Interviewer: One arginine on this target stands out, a positive charge on a strand surrounded by mostly greasy side chains. The target is a RelE/ParE family toxin from Endozoicomonas, the toxin half of a toxin-antitoxin pair, and the binder is a nanobody. Residues are numbered by counting along each chain.
Target sequence: MKVRLSVAARDDYRKIATYLDEHCPAVTDRILDTLKFNLDRLQDHPMAGNKVGRYRKIQVVGTPYVMYYLLTTSELLVVRIFHEKQKR
Starting nanobody, the first parent sequence: EVQLQASGGGLVQAGGSLRLSCAASRSISGLLFMGWYRQAPGKQRELVASIFSEDYRDYPDSVKGRFAISRDNAENTVYLQMNSLKPEDTAVYYCNTADYSGREFWGQGTQVTVSS

The predicted pose of the binder on its target:
């Protein structure tokens, strides 16, 4: 299944990278590589995330980030990438 | 706990418009998504619109171009603008949401009836 990021999710990725470079530069590459690895795994395991309404939620293990995505007939669209402590 | 109140349904002639409202009991900026579903008698509940966070909107082909979801954070309300209504749009319409822990909440339905 093809994986695509929404405009908002691409923006989330860039903001995560900027934040890490400013505050935790020693871990930036590891966290971003882990995000990319989990995006690649979703191509093969699109049902891995837990359902929340129309969407699915998957924790990116080894990082404090969560990916929210949805499935269509032919693609997986990542809609947002949030910090796990995102405001309730 | 999130309480949702759906309103705005009614009887309308084919080709007409309605706007549904879904008022939330807490700030919608703290909710993961807001969605609208409908259920006609004898049919499964189906998605008609959702808005994730503040910018991603999703619609099935059956309503795309006719229905539009929007949000008003100041009023804690999400709207469904329904244009060019058809008799097959007749259903009870429900709104739902989820918090960031993944708990879902549903409103009571509002009836939409489209006459030919």

Designer: That arginine is the target's Arg80. Around it lie Tyr55, Tyr68, Leu70, Val79 and Phe82, with more positive charge at Arg54, Lys57, Lys87 and Arg88. In the starting model, the binder's CDR2 covers the greasy strands, while CDR1 and CDR3 reach the edges. Structures and outcomes here are all computed predictions; none is a measurement.

Interviewer: The first trial is Ile51→Gly, in the binder's CDR2. Ile51 only grazes the target's Tyr55. What is the impact on binding strength?

Designer: Predicted binding strength decreases, so the parent sequence stays. The model gives Gly51 no reliable placement. With so little contact to lose, the cause may lie within the loop: glycine is more flexible and gives up a greasy side chain.

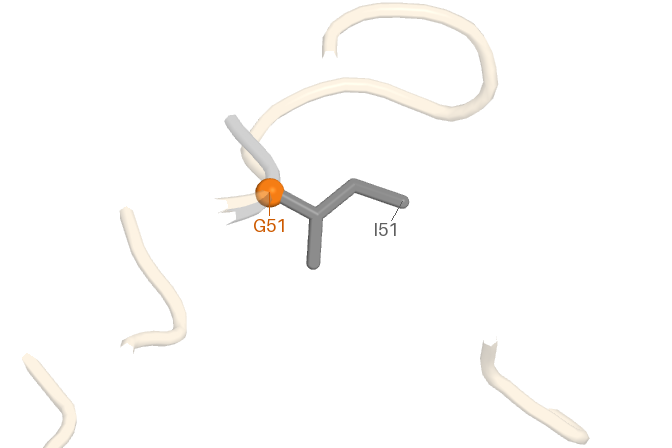
Ile51→Gly laid onto the earlier design's pose, old side chain gray and new one orange, with no residue of the target (blue) close enough to be drawn. Dashes in these pictures mark polar contacts in a single prediction; the text goes by what most predictions agree on, which may be fewer bonds.

Interviewer: Next is Phe52→Leu, also in CDR2. Phe52 lies against the target's Tyr55, Tyr68, Val79 and Arg80. Is the interaction likely to be reinforced?

Designer: No, the prediction is that it is undermined, and Phe52 stays. Leu52 has no dependable modelled contacts. Leucine is greasy but not aromatic, so it probably makes a poorer partner for two tyrosines and an arginine.

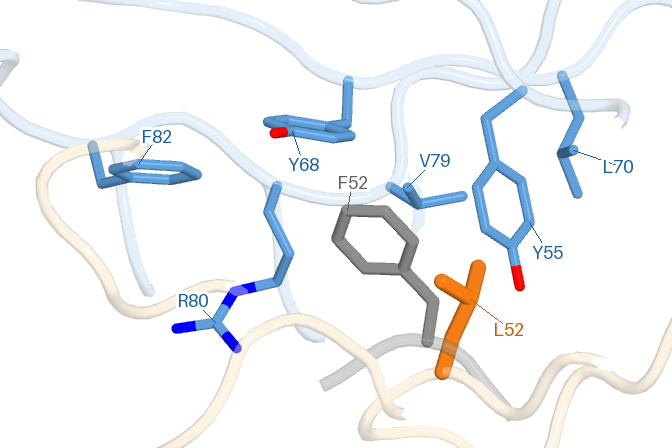
Phe52→Leu beside the target's Tyr55, Tyr68, Leu70, Val79, Arg80 and Phe82.

Interviewer: Phe52→Trp keeps an aromatic ring in that same place, against Tyr55, Tyr68, Val79 and Arg80. What does it do?

Designer: It is expected to loosen the interaction, and the parent sequence again stands. Trp52 isn't placed reliably either. Tryptophan is bulkier, so size may matter here as well as aromaticity.

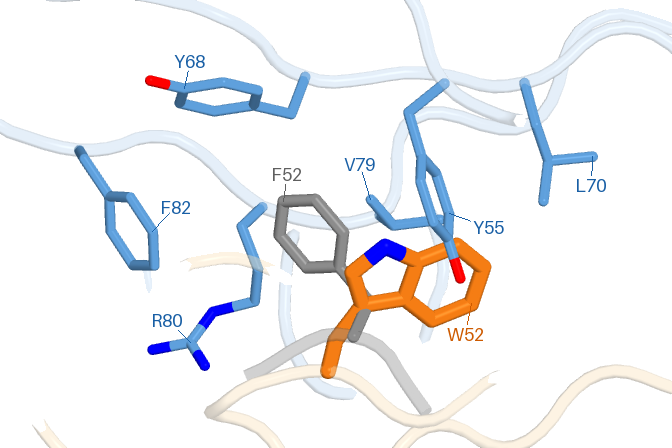
Phe52→Trp laid onto the earlier design's pose, with the target's Tyr55, Tyr68, Leu70, Val79, Arg80 and Phe82.

Interviewer: Now Tyr56→Met, further along CDR2. Tyr56 rests on the target's Leu70, Leu77 and Val79. What is the impact on binding strength?

Designer: Binding strength is predicted to decrease, and Tyr56 is kept. The model doesn't settle where Met56 goes. Methionine is greasy enough for this patch but lacks a ring, which may be what is missed.

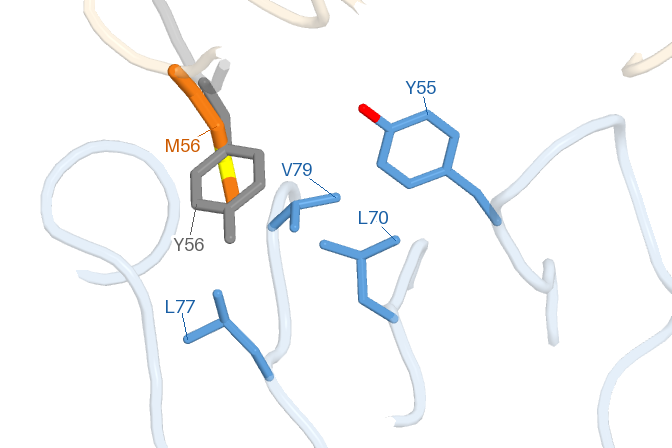
Tyr56→Met beside the target's Tyr55, Leu70, Leu77 and Val79.

Interviewer: Gly30→Ser is in CDR1, where Gly30 just reaches the target's Arg88. Is the interaction likely to be reinforced?

Designer: No, it is likely left as is, according to the prediction, and Gly30 remains in the parent sequence. Ser30 finds no lasting contact with the target, which fits a position at the margin.

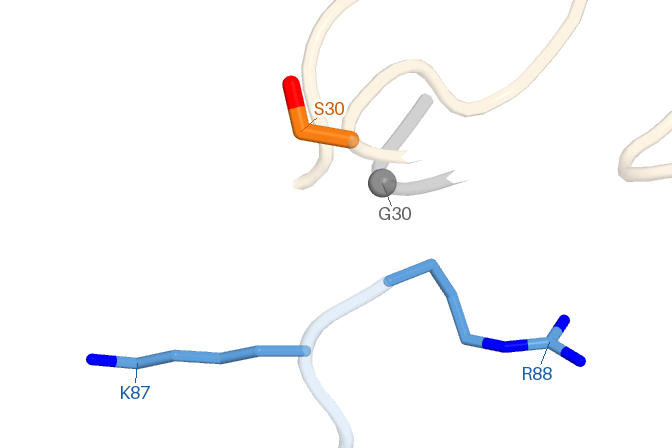
Gly30→Ser near the target's Lys87 and Arg88.

Interviewer: Three replacements arrive together: Ser50→Asp in CDR2, with Tyr100→Asp and Gly102→Asn in CDR3. Ser50 hydrogen-bonds to the target's Tyr55. Tyr100 lies on Phe82 and Lys87, and its backbone hydrogen-bonds to Lys57. Gly102 brushes Val52. What do they do to the interaction?

Designer: Together they are predicted to tighten it, and all three enter the parent sequence. Asp50 keeps the bond to Tyr55 and adds a salt bridge with Arg54; Asp100 forms one with Arg88; Asn102 rests on Lys51 and Val52. The unchanged binder residue Asp55 also gains a salt bridge with Arg80. Negative charge facing a positive surface is the likely theme, but the trial can't divide the credit.

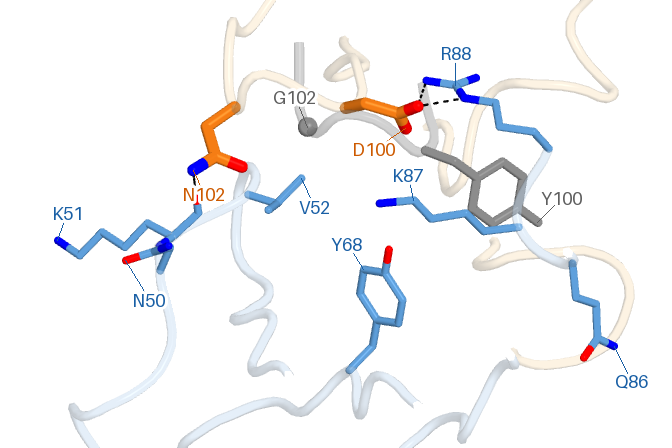
Tyr100→Asp and Gly102→Asn near the target's Asn50, Lys51, Val52, Tyr68, Gln86, Lys87 and Arg88.

Interviewer: Another trio: Phe52→Met and Tyr56→Ile in CDR2, and Glu104→Tyr in CDR3. Phe52 and Tyr56 still cover the greasy strands, and Glu104 sits against the target's Gly53. What is the impact?

Designer: Predicted binding strength decreases sharply, and none of the three is kept. No new side chain has a trustworthy position. Losing two aromatic rings from the greasy patch probably hurts, though the share due to Glu104→Tyr is unknown.

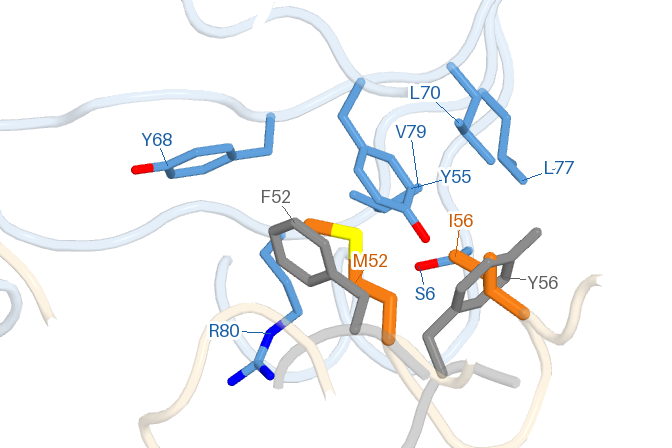
Phe52→Met and Tyr56→Ile near the target's Ser6, Tyr55, Tyr68, Leu70, Leu77, Val79 and Arg80.

Interviewer: Ser53→Gly, in CDR2, removes a side chain that hydrogen-bonds to the target's Arg80. Is the interaction likely to be reinforced?

Designer: Yes, it is likely reinforced in the model, and Gly53 joins the parent sequence. The binder's Gly53 hardly contacts Arg80, but the backbone of Phe52 now hydrogen-bonds to it, and the Phe52 ring also reaches Phe82. There are costs: Tyr56 leaves Leu70, and the binder's Asp55 lies near the target's Asp11, a like charge. Perhaps the smaller residue lets the loop settle better.

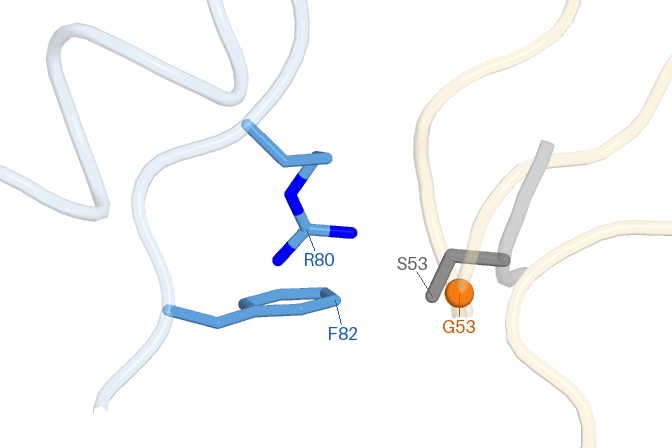
Ser53→Gly beside the target's Arg80 and Phe82.

Interviewer: Phe33→Tyr, in CDR1, adds a hydroxyl to a ring resting on the target's Val52 and Tyr55. What does it do?

Designer: It loosens the interaction, by prediction, so Phe33 stays. Yet Tyr33 holds both contacts and adds the target's Gly53. The contacts don't explain the loss; the extra polar group may be unwelcome there.

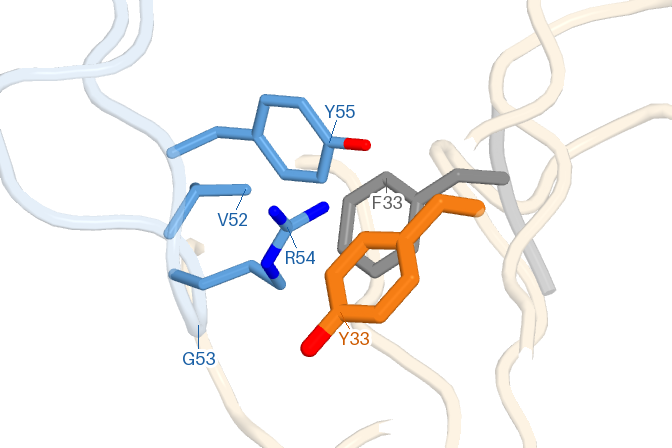
Phe33→Tyr near the target's Val52, Gly53, Arg54 and Tyr55.

Interviewer: Asp50→Tyr tests a residue that came in with the first trio. Asp50 has its salt bridge with the target's Arg54 and its hydrogen bond to Tyr55, and touches both. What is the impact?

Designer: A large decrease in binding strength is predicted, and Asp50 is retained. Tyr50 has no clear modelled placement. Tyrosine carries no negative charge to pair with Arg54, the likeliest reason.

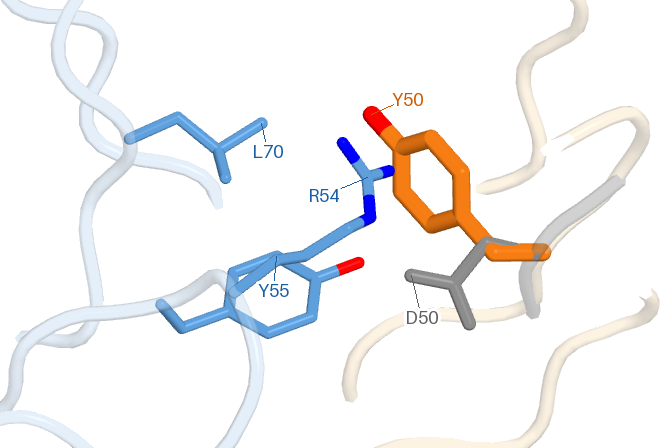
Asp50→Tyr laid onto the earlier design's pose, with the target's Arg54, Tyr55 and Leu70.

Interviewer: Leu32→Thr, in CDR1, changes a greasy side chain that lies on the target's Tyr68. Is the interaction likely to be reinforced?

Designer: Yes, the prediction is a reinforced interaction, and Thr32 enters the parent sequence. Thr32 still lies on Tyr68, so the contact list doesn't show why. A smaller, more polar side chain may simply suit this spot.

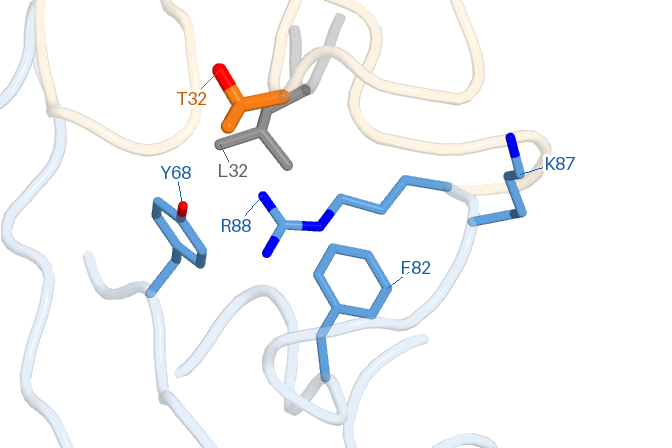
Leu32→Thr near the target's Tyr68, Phe82, Lys87 and Arg88.

Interviewer: Phe33→Gly takes away the whole ring that touches Val52 and Tyr55. What does it do to the interaction?

Designer: It is modelled as loosening it, and Phe33 stays. Gly33 scarcely reaches Tyr55. Elsewhere, Thr32 moves from Tyr68 to Val52, Leu47 loses Arg54 and Asp50 no longer rests on Tyr55. Asp100 gains a salt bridge with Lys57, but that doesn't appear to make up for the missing greasy bulk.

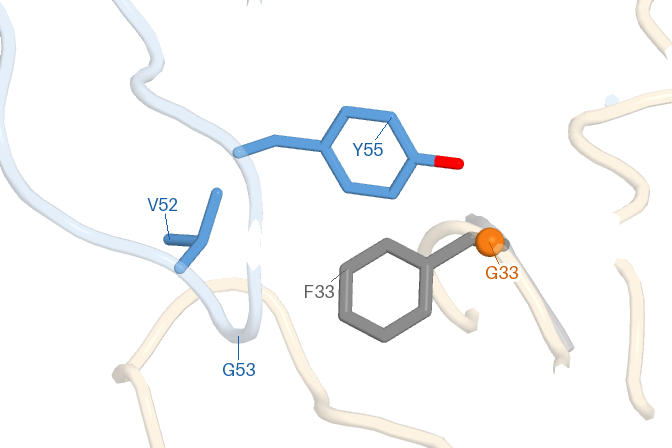
Phe33→Gly near the target's Val52, Gly53 and Tyr55.

Interviewer: Asn102→Ile is in CDR3. In the current parent sequence, Asn102 rests on the target's Val52 and hydrogen-bonds to Lys57. What is the impact?

Designer: Binding strength is predicted to fall a long way, and Asn102 is kept. Ile102 still covers Val52 but loses the bond to Lys57, which a greasy side chain can't replace.

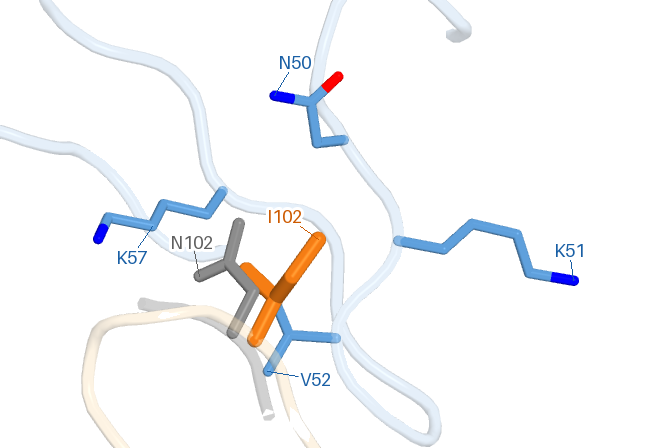
Asn102→Ile near the target's Asn50, Lys51, Val52 and Lys57.

Interviewer: Now a trio in the binder: Phe33→Tyr, Asp50→Ser and Gly53→Ser. Phe33 touches Val52 and Tyr55, Asp50 pairs with Arg54 and bonds to Tyr55, and Gly53 grazes Arg80 and Arg88. Is the interaction likely to be reinforced?

Designer: No, it is likely to be severely undermined, and the parent sequence is unchanged. None of the three has a firm modelled position. Losing the charge opposite Arg54 is a plausible contributor, but the trial can't apportion blame.

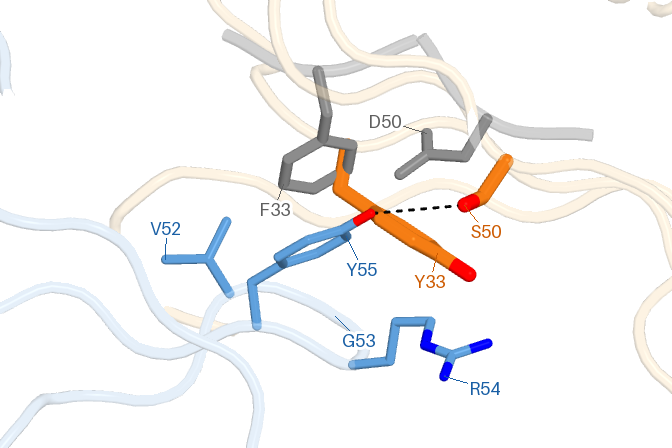
Phe33→Tyr and Asp50→Ser near the target's Val52, Gly53, Arg54 and Tyr55.

Interviewer: Asn102→Tyr puts a large ring where Asn102 touches Val52 and bonds to Lys57. What does it do?

Designer: It loosens the predicted interaction, so Asn102 remains. Tyr102 touches Asn50, Val52 and Lys57, and Phe33 gains the target's Gly53, but the hydrogen bond to Lys57 is gone. More contact evidently doesn't offset that loss.

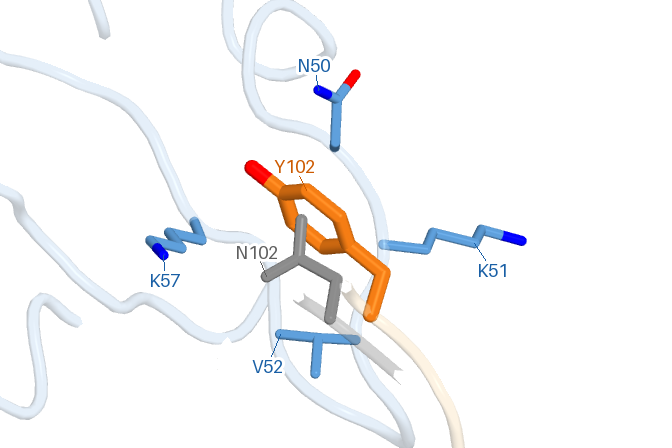
Asn102→Tyr near the target's Asn50, Lys51, Val52 and Lys57.

Interviewer: Asp50→Tyr comes up again, now with Thr32 in the parent sequence. Asp50 still pairs with Arg54 and bonds to Tyr55. What is the impact this time?

Designer: Again, a large decrease in binding strength is predicted, and Asp50 stays. Tyr50 still lacks a reliable placement. The missing charge remains the likely reason, and Thr32 doesn't rescue it.

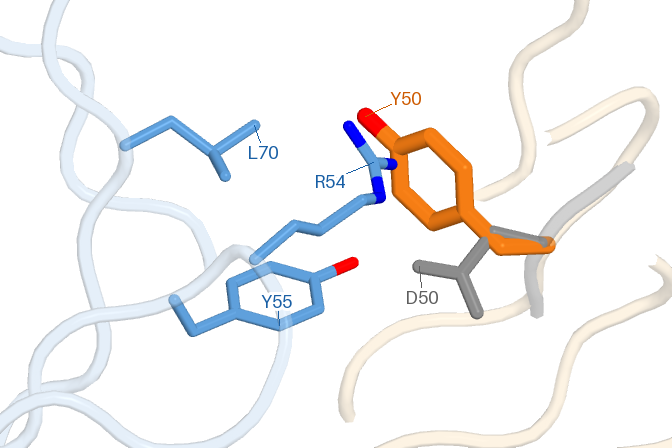
Asp50→Tyr, with Thr32 in the parent sequence, laid onto the earlier design's pose beside the target's Arg54, Tyr55 and Leu70.

Interviewer: Asn102→Arg offers a long, charged side chain in place of the one on Val52 and Lys57. Is the interaction likely to be reinforced?

Designer: No, the model has it undermined, and Asn102 is kept. Arg102 touches Asn50 and Val52 but has no bond to Lys57. Two positive charges would be expected to repel.

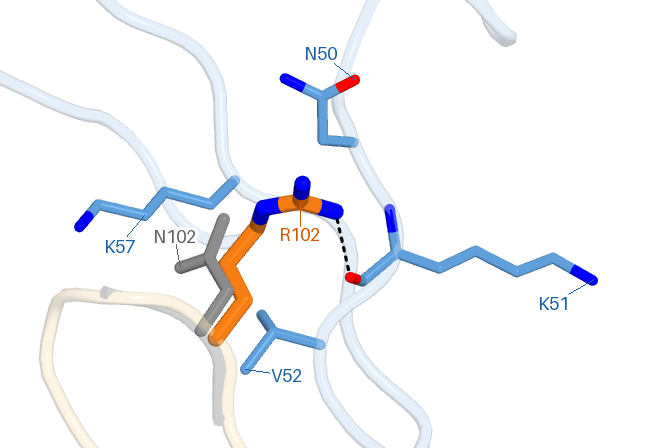
Asn102→Arg near the target's Asn50, Lys51, Val52 and Lys57.

Interviewer: Which design is the best overall?

Designer: The parent sequence carrying Thr32, Asp50, Gly53, Asp100 and Asn102, which is predicted to bind far more strongly than the starting nanobody.
Final sequence: EVQLQASGGGLVQAGGSLRLSCAASRSISGLTFMGWYRQAPGKQRELVADIFGEDYRDYPDSVKGRFAISRDNAENTVYLQMNSLKPEDTAVYYCNTADDSNREFWGQGTQVTVSS

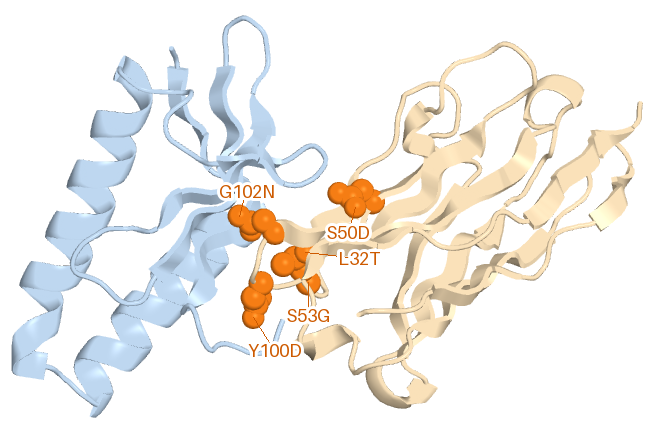
The whole final complex, target pale blue and binder pale orange, with the side chains that differ from the start as orange spheres.

Interviewer: So what does this target want from a binder?

Designer: The predictions favor an aromatic centre ringed by negative charge. At 52, phenylalanine does better than leucine or tryptophan against Tyr55, Tyr68, Val79 and Arg80. At 56, tyrosine is preferred to methionine on the greasy strand; isoleucine fares badly only in company. At 33, phenylalanine is favored over both glycine and tyrosine.

For charge, the predictions favor aspartate at 50, facing Arg54, and tyrosine is a poor substitute. Asp58 also pairs with Arg54, Asp55 with Arg80 and Asp100 with Arg88, though Asp100 is never tested alone. At 102, asparagine's bond to Lys57 is lost with isoleucine, tyrosine and arginine alike, and all three do worse.

Small residues have their place too: glycine at 53 and threonine at 32 each help on their own, for reasons the contacts only partly show. What to avoid is trading aromatic rings for other greasy side chains, removing negative charge near the arginines, or counting added contacts as a gain when a specific bond is lost.